# Tuning an antibody against a YscE family protein

The target was a YscE family protein from Tibeticola, associated with the needle of the type III secretion system. The sequence used may represent just one domain.

Target sequence: MHPTIDLPAQATQPGPTSVTTASDIPKLIAALEGCLHPRAQRLRACLEREPQGAELERVRIEVLGLLTLSFGRREALRRLE

The binder was an antibody Fv, made of heavy and light variable domains.

Starting design: VH: EVQLVESGGGLVQPGGSLRLSCAASGFTFSDYTTHWVRQAPGKGLEWVGWIRPSSGSTDYADSVKGRFTISADTSKNTAYLQMNSLRAEDTAVYYCARGDTGLDYWGQGTLVTVSS VL: DIQMTQSPSSLSASVGDRVTITCRASQDIYGLLAWYQQKPGKAPKLLIYSADRLESGVPSRFSGSGSGTDFTLTISSLQPEDFATYYCQQAWESPFTFGQGTKVEIK

Predicted complex (target, then binder):
């Protein structure tokens, strides 16, 4: 079991790398499991279209925001690890 | 149409208690977080606390922690803010708001005045 | 707690002006920033979420940008209905703090 990061604003952990790639899409989709918020369905659909570049980064930020508001920061990061 | 309606504001003496309600309609209440935000007269917005639907958990700003309690009744689509040990600095308009990636719908607010 | 500092505290502008308001977080908030507009006697209205996503129904003259700790709200051509107070809010960690507000007044 990996420890849950209590995220400081320290430079040691910009969550995922500063560049999001298509190989991250399955993890983003999996992170939305059990999220009851209706926006989760829209975000899953967006990810299934395999966005790239800046669009993928914007979708990733939106996923992070939804998870943070739904479950809190610690759980959001755990889902995205 | 999504609506949030606060009620229960009024005048209360320091040290008193008051319970606010936030009645939600037009959406599945348990799918979204509910936030309380207050605004003292002539001042900015201050986040007070929230309740999360998936775990039932809450969190609070330090200024109210230990004095305020947020709860919800999903059968009534209503969130509550129980305010105890009220102080003059708690005087504000209290809003409830629906949590998305931002606070996308807000009630009209209810005024709480804490004064001798 | 994450402190949010807006600049300027107030500004005067004319219809048609380009207006820029900045918001600085005391630590990285990972793009999780919202902007709100509030008119006197009214509840705040969400304009922008996740730094640069325009809320439905908000005019396209509003835009957001920024990352890390520095964020900007821009109104490309100020309209009479845009005279209001604007707040930023971080949505990264509770307490989900607001900036102190920026009042935009008619010149």
């Amino acid at each position: 079991m990996h420890p849950t990061i209590d995220l400081p604003a320290q430079a040691t952990q910009p969550g995922p790398t500063s560049v999001t790639t298509a190989s991250d899409i399955p993890k983003l989709i999996a992170a939305l499991e059990g999220c009851l918020h209706p926006r989760a369905q829209r975000l899953r659909a967006c990810l299934e279209r395999e966005p790239q570049g800046a669009e993928l980064e914007r979708v990733r930020i939106e996923v992070l925001g939804l998870l943070t508001l739904s479950f809190g920061r610690r759980e959001a990061l755990r889902r995205l690890e | 149409e999504v609506q949030l309606v606060e009620s229960g504001g009024g005048l209360v003496q320091p040290g008193g208690s008051l319970r606010l309600s936030c009645a939600a309609s037009g959406f599945t209440f348990s799918d979204y977080t509910t936030h309380w935000v207050r605004q003292a007269p002539g001042k900015g917005l201050e986040w007070v606390g929230w309740i999360r639907p998936s775990s039932g958990s809450t969190d609070y700003a330090d200024s109210v922690k230990g004095r305020f309690t947020i709860s919800a009744d999903t059968s009534k689509n209503t969130a509550y803010l129980q305010m105890n040990s009220l102080r003059a600095e708690d005087t504000a308009v209290y809003y409830c708001a629906r949590g998305d990636t931002g606070l996308d719908y807000w009630g009209q607010g209810t005024l709480v005045t804490v004064s001798s | 707690d994450i402190q949010m500092t807006q600049s300027p505290s107030s500004l005067s502008a004319s219809v048609g002006d380009r207006v820029t308001i900045t918001c600085r977080a005391s630590q990285d908030i990972y793009g999780l920033l919202a902007w709100y507009q509030q008119k006197p006697g009214k509840a705040p209205k969400l304009l922008i979420y996740s730094a640069d996503r325009l809320e439905s129904g908000v005019p396209s003259r509003f835009s957001g940008s920024g990352s890390g700790t520095d964020f900007t709200l821009t109104i490309s051509s100020l309209q009479p209905e845009d005279f209001a107070t604007y707040y930023c809010q971080q949505a990264w960690e509770s307490p989900f703090t607001f900036g102190q507000g920026t009042k935009v007044e008619i010149k």

The site centred on a largely helical stretch of the target from R58 to L77, flanked by L36 to R39 and a loop around G15. It mixed exposed hydrophobic side chains with charged ones. Target residues carry no prefix here, while H: and L: mark the antibody's heavy and light chains, each numbered sequentially.

All structures and binding effects described here were computed, and none was measured. Each design was built on and compared with the baseline, meaning the best design up to that point.

## The heavy chain around H37 and R39

H:D100P, in CDR-H3, reduced predicted binding. The aspartate had formed a salt bridge with R39 and a hydrogen bond with H37, lying against both. Proline can make neither side-chain bond and also constrains the backbone, so either lost chemistry or a strained loop could have been responsible. The variant could not be placed reliably on the target, and the starting design remained the baseline.

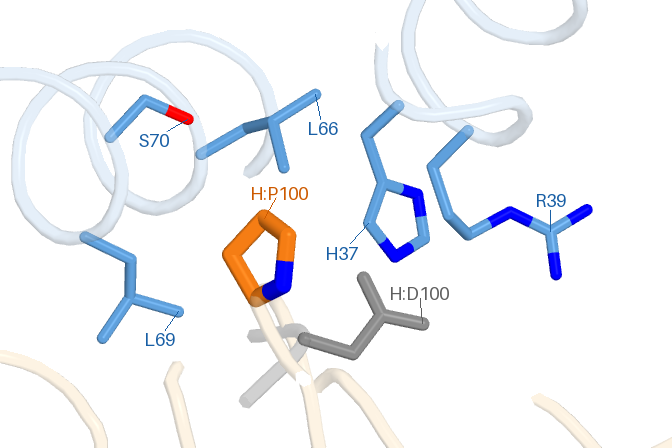
H:D100P near H37 and R39, with the old side chain in gray, the new one in orange and target residues in blue. In every panel, a dashed line is a polar contact in that particular model; the text counts only contacts that most of the models share.

Predicted binding was also reduced by H:Y32D, in CDR-H1. The tyrosine ring had rested against H37 and P38, whereas the variant had no dependable binding geometry. A short, charged side chain was probably a poor partner for those two rings, and the replacement was dropped.

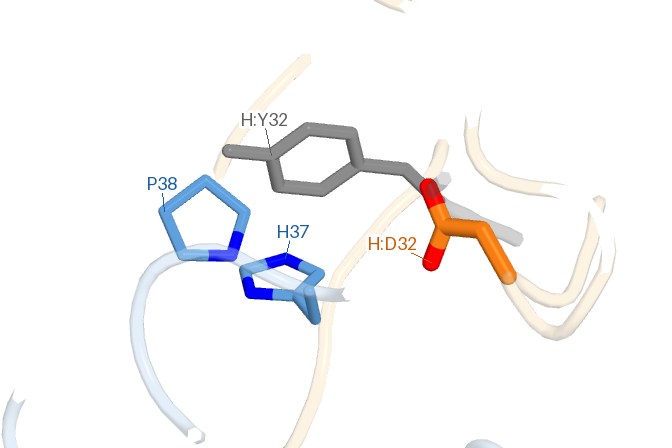
H:Y32D with target residues H37 and P38.

The combination H:D100L + L:S50A + L:E93Q reduced predicted binding and was set aside. It removed the acids that had paired with R39 and, from CDR-L3, with R73, along with a CDR-L2 serine that only grazed I61 and E62. The lost salt bridges were plausible causes, but the model gave no trustworthy complex, and the three effects could not be separated.

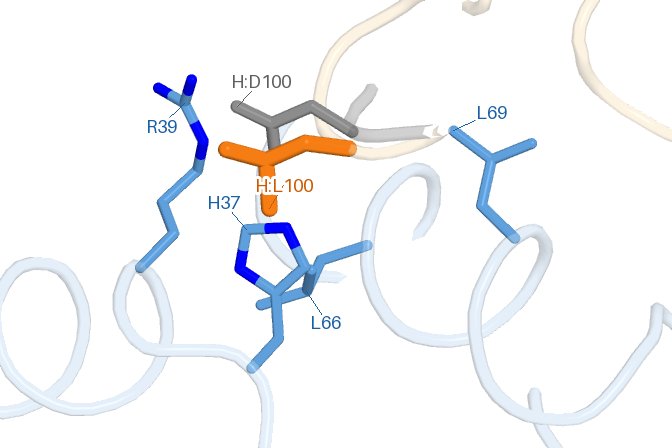
H:D100L near H37 and R39, with the variant overlaid on the earlier design's pose.

With H:T33F + H:D100W + L:Y49R, predicted binding was again reduced. Large rings replaced the aspartate and a CDR-H1 threonine at the edge of L69 and S70. Meanwhile, a framework tyrosine that had hydrogen-bonded to R39 became a positive charge. Crowding or repulsion could have contributed, although the variant's placement was too uncertain to tell. The baseline stayed as it was.

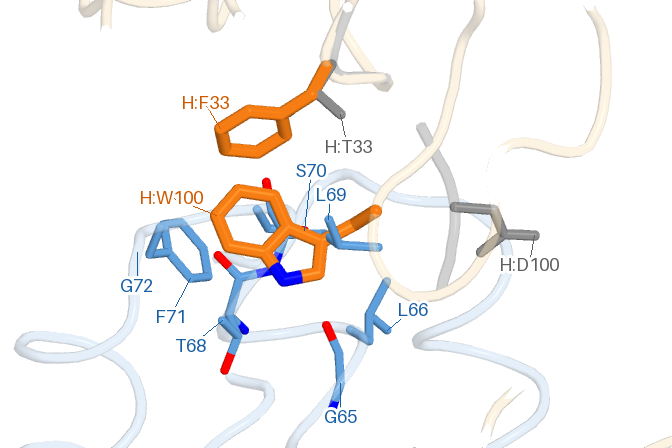
H:D100W and H:T33F beside the target stretch from G65 to G72, with the variant overlaid on the earlier design's pose.

## Tyrosines on the light chain

L:Y30V, in CDR-L1, left predicted binding essentially unchanged. The tyrosine had leaned on P14, while the smaller valine met L64 instead. One nonpolar contact apparently compensated for the other, and the baseline kept its tyrosine.

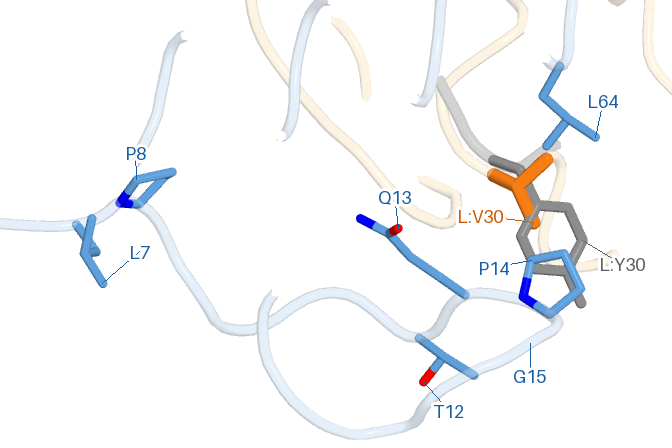
L:Y30V with target residues including P14, G15 and L64.

Predicted binding was similarly unchanged by L:Y49F. Phenylalanine stayed against E62 but, lacking the hydroxyl, lost the hydrogen bond to R39 and the close contact with it. That bond therefore seemed to contribute little, perhaps because water could satisfy the arginine about as well. The replacement was not adopted.

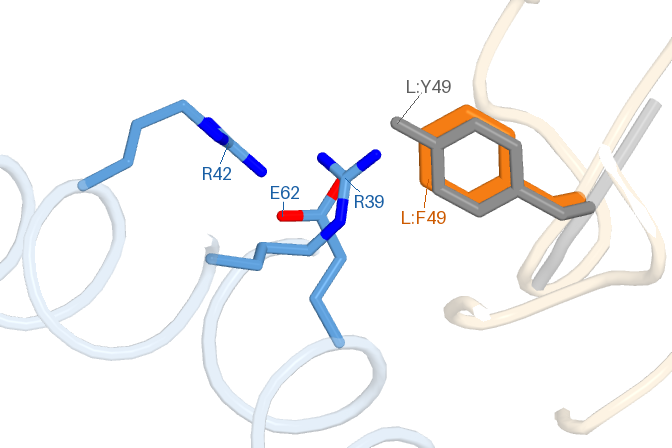
L:Y49F with target residues R39, R42 and E62.

## The CDR3 loops and the surface around L69

H:T101L + L:A91Y + L:F96Y improved predicted binding. In CDR-H3, leucine retained the threonine's contacts with G65 and L66 and extended to R39 and E62. In CDR-L3, L:A91 had only skimmed T68, but the tyrosine replacing it settled against L69. L:Y96 sat more loosely than the phenylalanine, which had pressed on L69.

Elsewhere, H:W50 drew away from L69 and L:L32 from I61, while H:D100 lay less closely against R39 but kept the salt bridge. Fuller coverage of the hydrophobic helix face may have outweighed those losses, though no single replacement could be credited. All three entered the baseline.

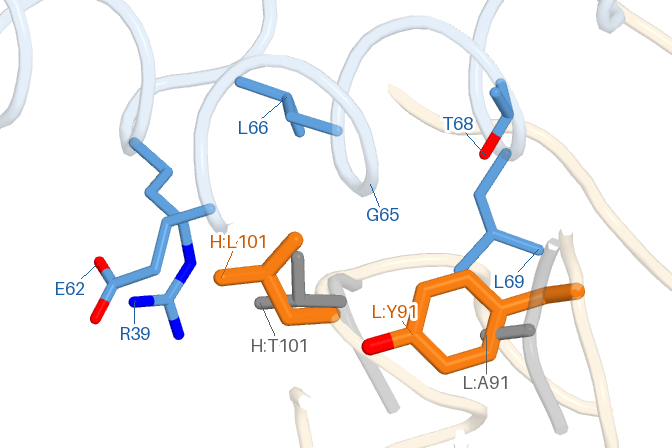
H:T101L and L:A91Y with target residues including R39, E62, L66 and L69.

H:D100Q sharply reduced predicted binding, leaving no reliable model of the complex, and was discarded. Glutamine can still form hydrogen bonds, but it is longer than aspartate and has no charge to pair with R39. Together with the earlier proline, leucine and tryptophan variants, this suggested that the position needed a compact acid and that polarity alone was not enough.

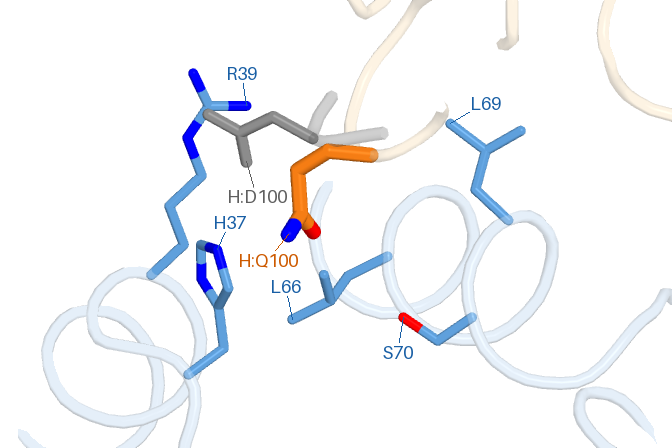
H:D100Q with target residues including H37 and R39.

L:S94K, in CDR-L3, greatly improved predicted binding and joined the baseline. The serine had made no consistent contact with the target, and the lysine only brushed F71 and G72, while H:W50 regained its contact with L69. These modest changes did not explain so large a gain.

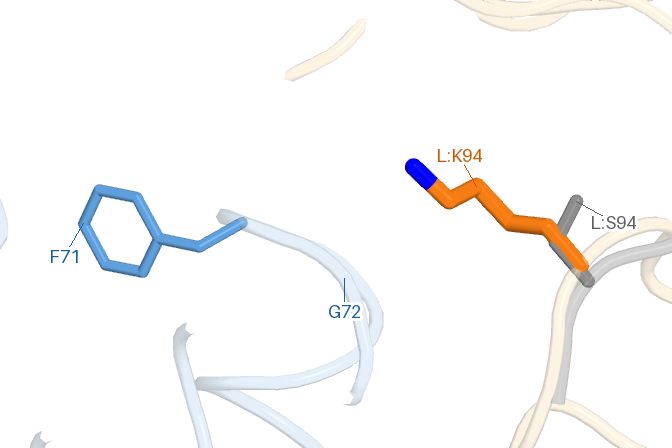
L:S94K with target residues F71 and G72.

Predicted binding improved with H:G99T, in CDR-H3. Glycine had offered only a backbone hydrogen bond to H37. Threonine kept it, nestled against L69 and added a hydrogen bond to that residue's backbone. H:H35 also bonded to the L69 backbone, and H:T33 shifted its bond from there to the backbone of S70.

H:D100 lost its hydrogen bond to H37, and H:L101 its contact with G65. Threonine's pairing of a hydroxyl with a methyl group probably suited a spot where exposed backbone lay beside a leucine side chain. This design became the baseline.

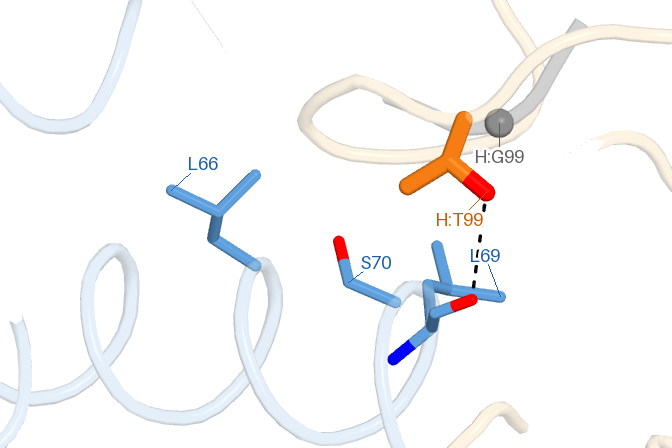
H:G99T with target residues L66, L69 and S70.

## CDR-H1 and the surrounding loops

H:Y32T left predicted binding about the same and was not kept. Where tyrosine had covered H37 and P38, threonine just reached P38. H:D100 shifted its contact from H37 to R39, gaining a bond to the R39 backbone, and H:L103 closed on L69. H:T99 lost its bond to H37, as did H:R52 its bond to the S70 backbone. The ring thus appeared dispensable on this baseline, suggesting that the earlier aspartate had suffered from its charge or its different setting.

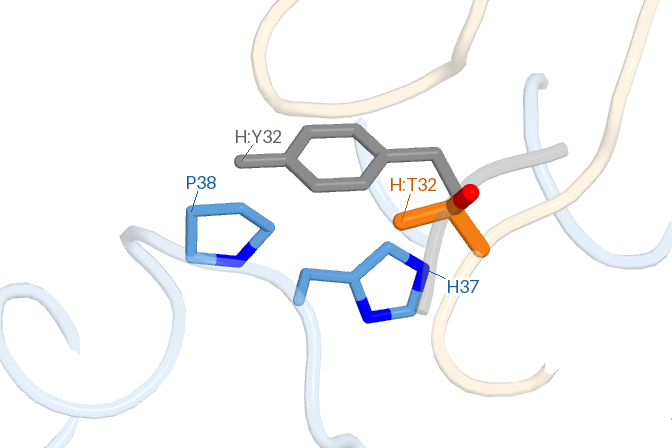
H:Y32T with target residues H37 and P38.

For H:D31S + H:Y32L + L:R53T, predicted binding was effectively unchanged. In CDR-H1, serine preserved the contact with L36, and leucine those with H37 and P38. In CDR-L2, threonine removed a positive charge close to R58, but also most of the contact with it. H:D100 moved toward P38 and R39, while H:T99 lost its bonds to H37 and L69. Gains and losses seemed to cancel, and the baseline stood.

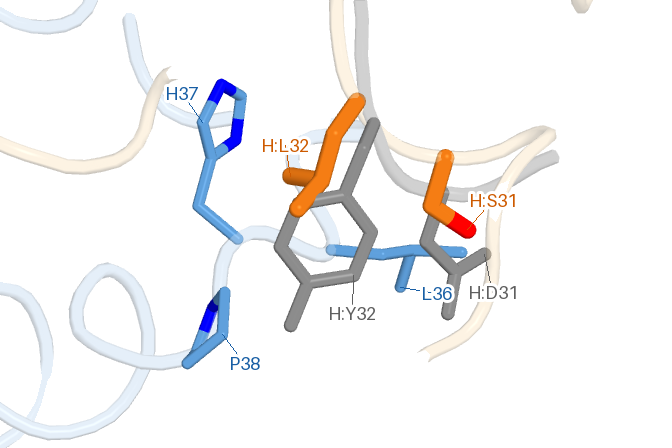
H:Y32L and H:D31S with target residues L36, H37 and P38.

H:R52Q + H:L103Q + L:R53T reduced predicted binding, so none of the three was retained. In CDR-H2, glutamine still touched F71 but lacked the arginine's hydrogen bond to the S70 backbone. H:Q103, like the CDR-H3 leucine before it, stayed at the fringe of L69, and L:T53 hardly reached R58. L:R53T had already appeared in a neutral design, which cast suspicion on the glutamines. However, the S70 bond had also vanished with H:Y32T at no net cost, so the cause remained unclear.

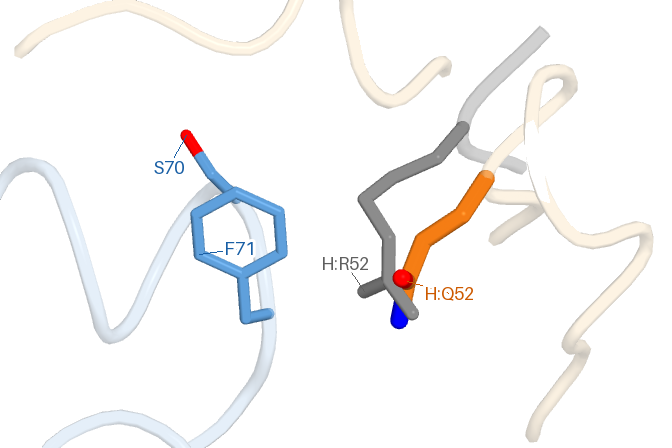
H:R52Q with target residues S70 and F71.

Predicted binding held steady with L:G31A, in CDR-L1. The added methyl group firmed up a faint contact with I61, and L:Y30 left G15 to meet I61 and form hydrogen bonds with E57 and R60. However, L:Y49 parted from E62 and L:W92 from T68. The contacts seemed to have been redistributed without benefit, and glycine stayed in the baseline.

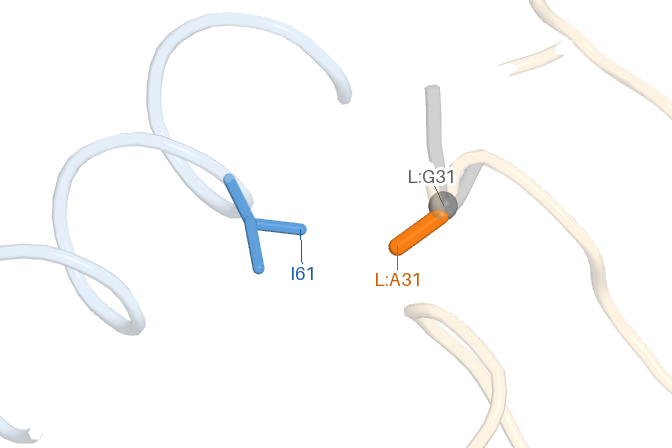
L:G31A with target residue I61.

H:D31H + H:Y32F + H:L103F left predicted binding roughly unchanged. Histidine kept the L36 contact and added a hydrogen bond to its backbone, H:F32 covered H37 and P38 as tyrosine had, and H:F103 reached L69 more fully than leucine. H:L101 regained G65, but H:T99 lost its hold on L69 and L:Y49 slipped from E62. The new contacts may simply have displaced existing ones, and the design was not carried forward.

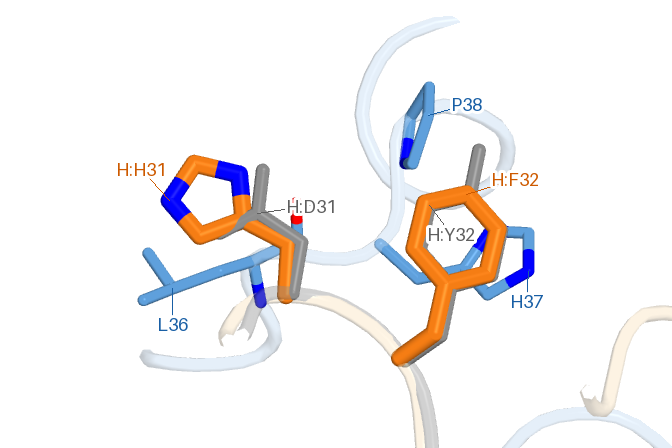
H:D31H and H:Y32F with target residues L36, H37 and P38.

## The interface as a whole

The best design carried H:G99T + H:T101L + L:A91Y + L:S94K + L:F96Y. Its predicted binding was greatly improved over the start, and its interface was modelled with confidence.

Final design: VH: EVQLVESGGGLVQPGGSLRLSCAASGFTFSDYTTHWVRQAPGKGLEWVGWIRPSSGSTDYADSVKGRFTISADTSKNTAYLQMNSLRAEDTAVYYCARTDLGLDYWGQGTLVTVSS VL: DIQMTQSPSSLSASVGDRVTITCRASQDIYGLLAWYQQKPGKAPKLLIYSADRLESGVPSRFSGSGSGTDFTLTISSLQPEDFATYYCQQYWEKPYTFGQGTKVEIK

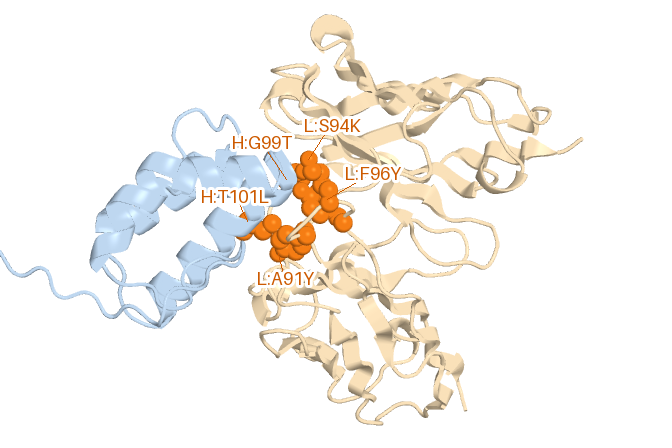
The whole final complex, with the target in pale blue, the binder in pale orange and side chains that differ from the start as orange spheres.

The predictions favored a binder whose CDR3 loops covered the helix around L66 and L69 and bonded to its exposed backbone. H:D100, facing R39, was the clearest requirement. Beside it, the small, hydroxyl-bearing H:T99 suited L69, while the larger H:L101, L:Y91 and L:Y96 helped as a set. Lysine was strongly favored over serine at L:94, for reasons the contacts left open.

L:W92 spanned L64, R73 and L77, and L:E93 paired with R73, although neither was tested alone. The edges were more forgiving: H:31, L:30 and L:31 tolerated the alternatives tried, L:49 did not need its hydroxyl, and H:32 accepted several uncharged side chains.

The predictions argued against removing the acid at H:100 or introducing one at H:32. Less directly, they cautioned against glutamines at H:52 and H:103 together, and against counting on extra peripheral contacts to improve the design.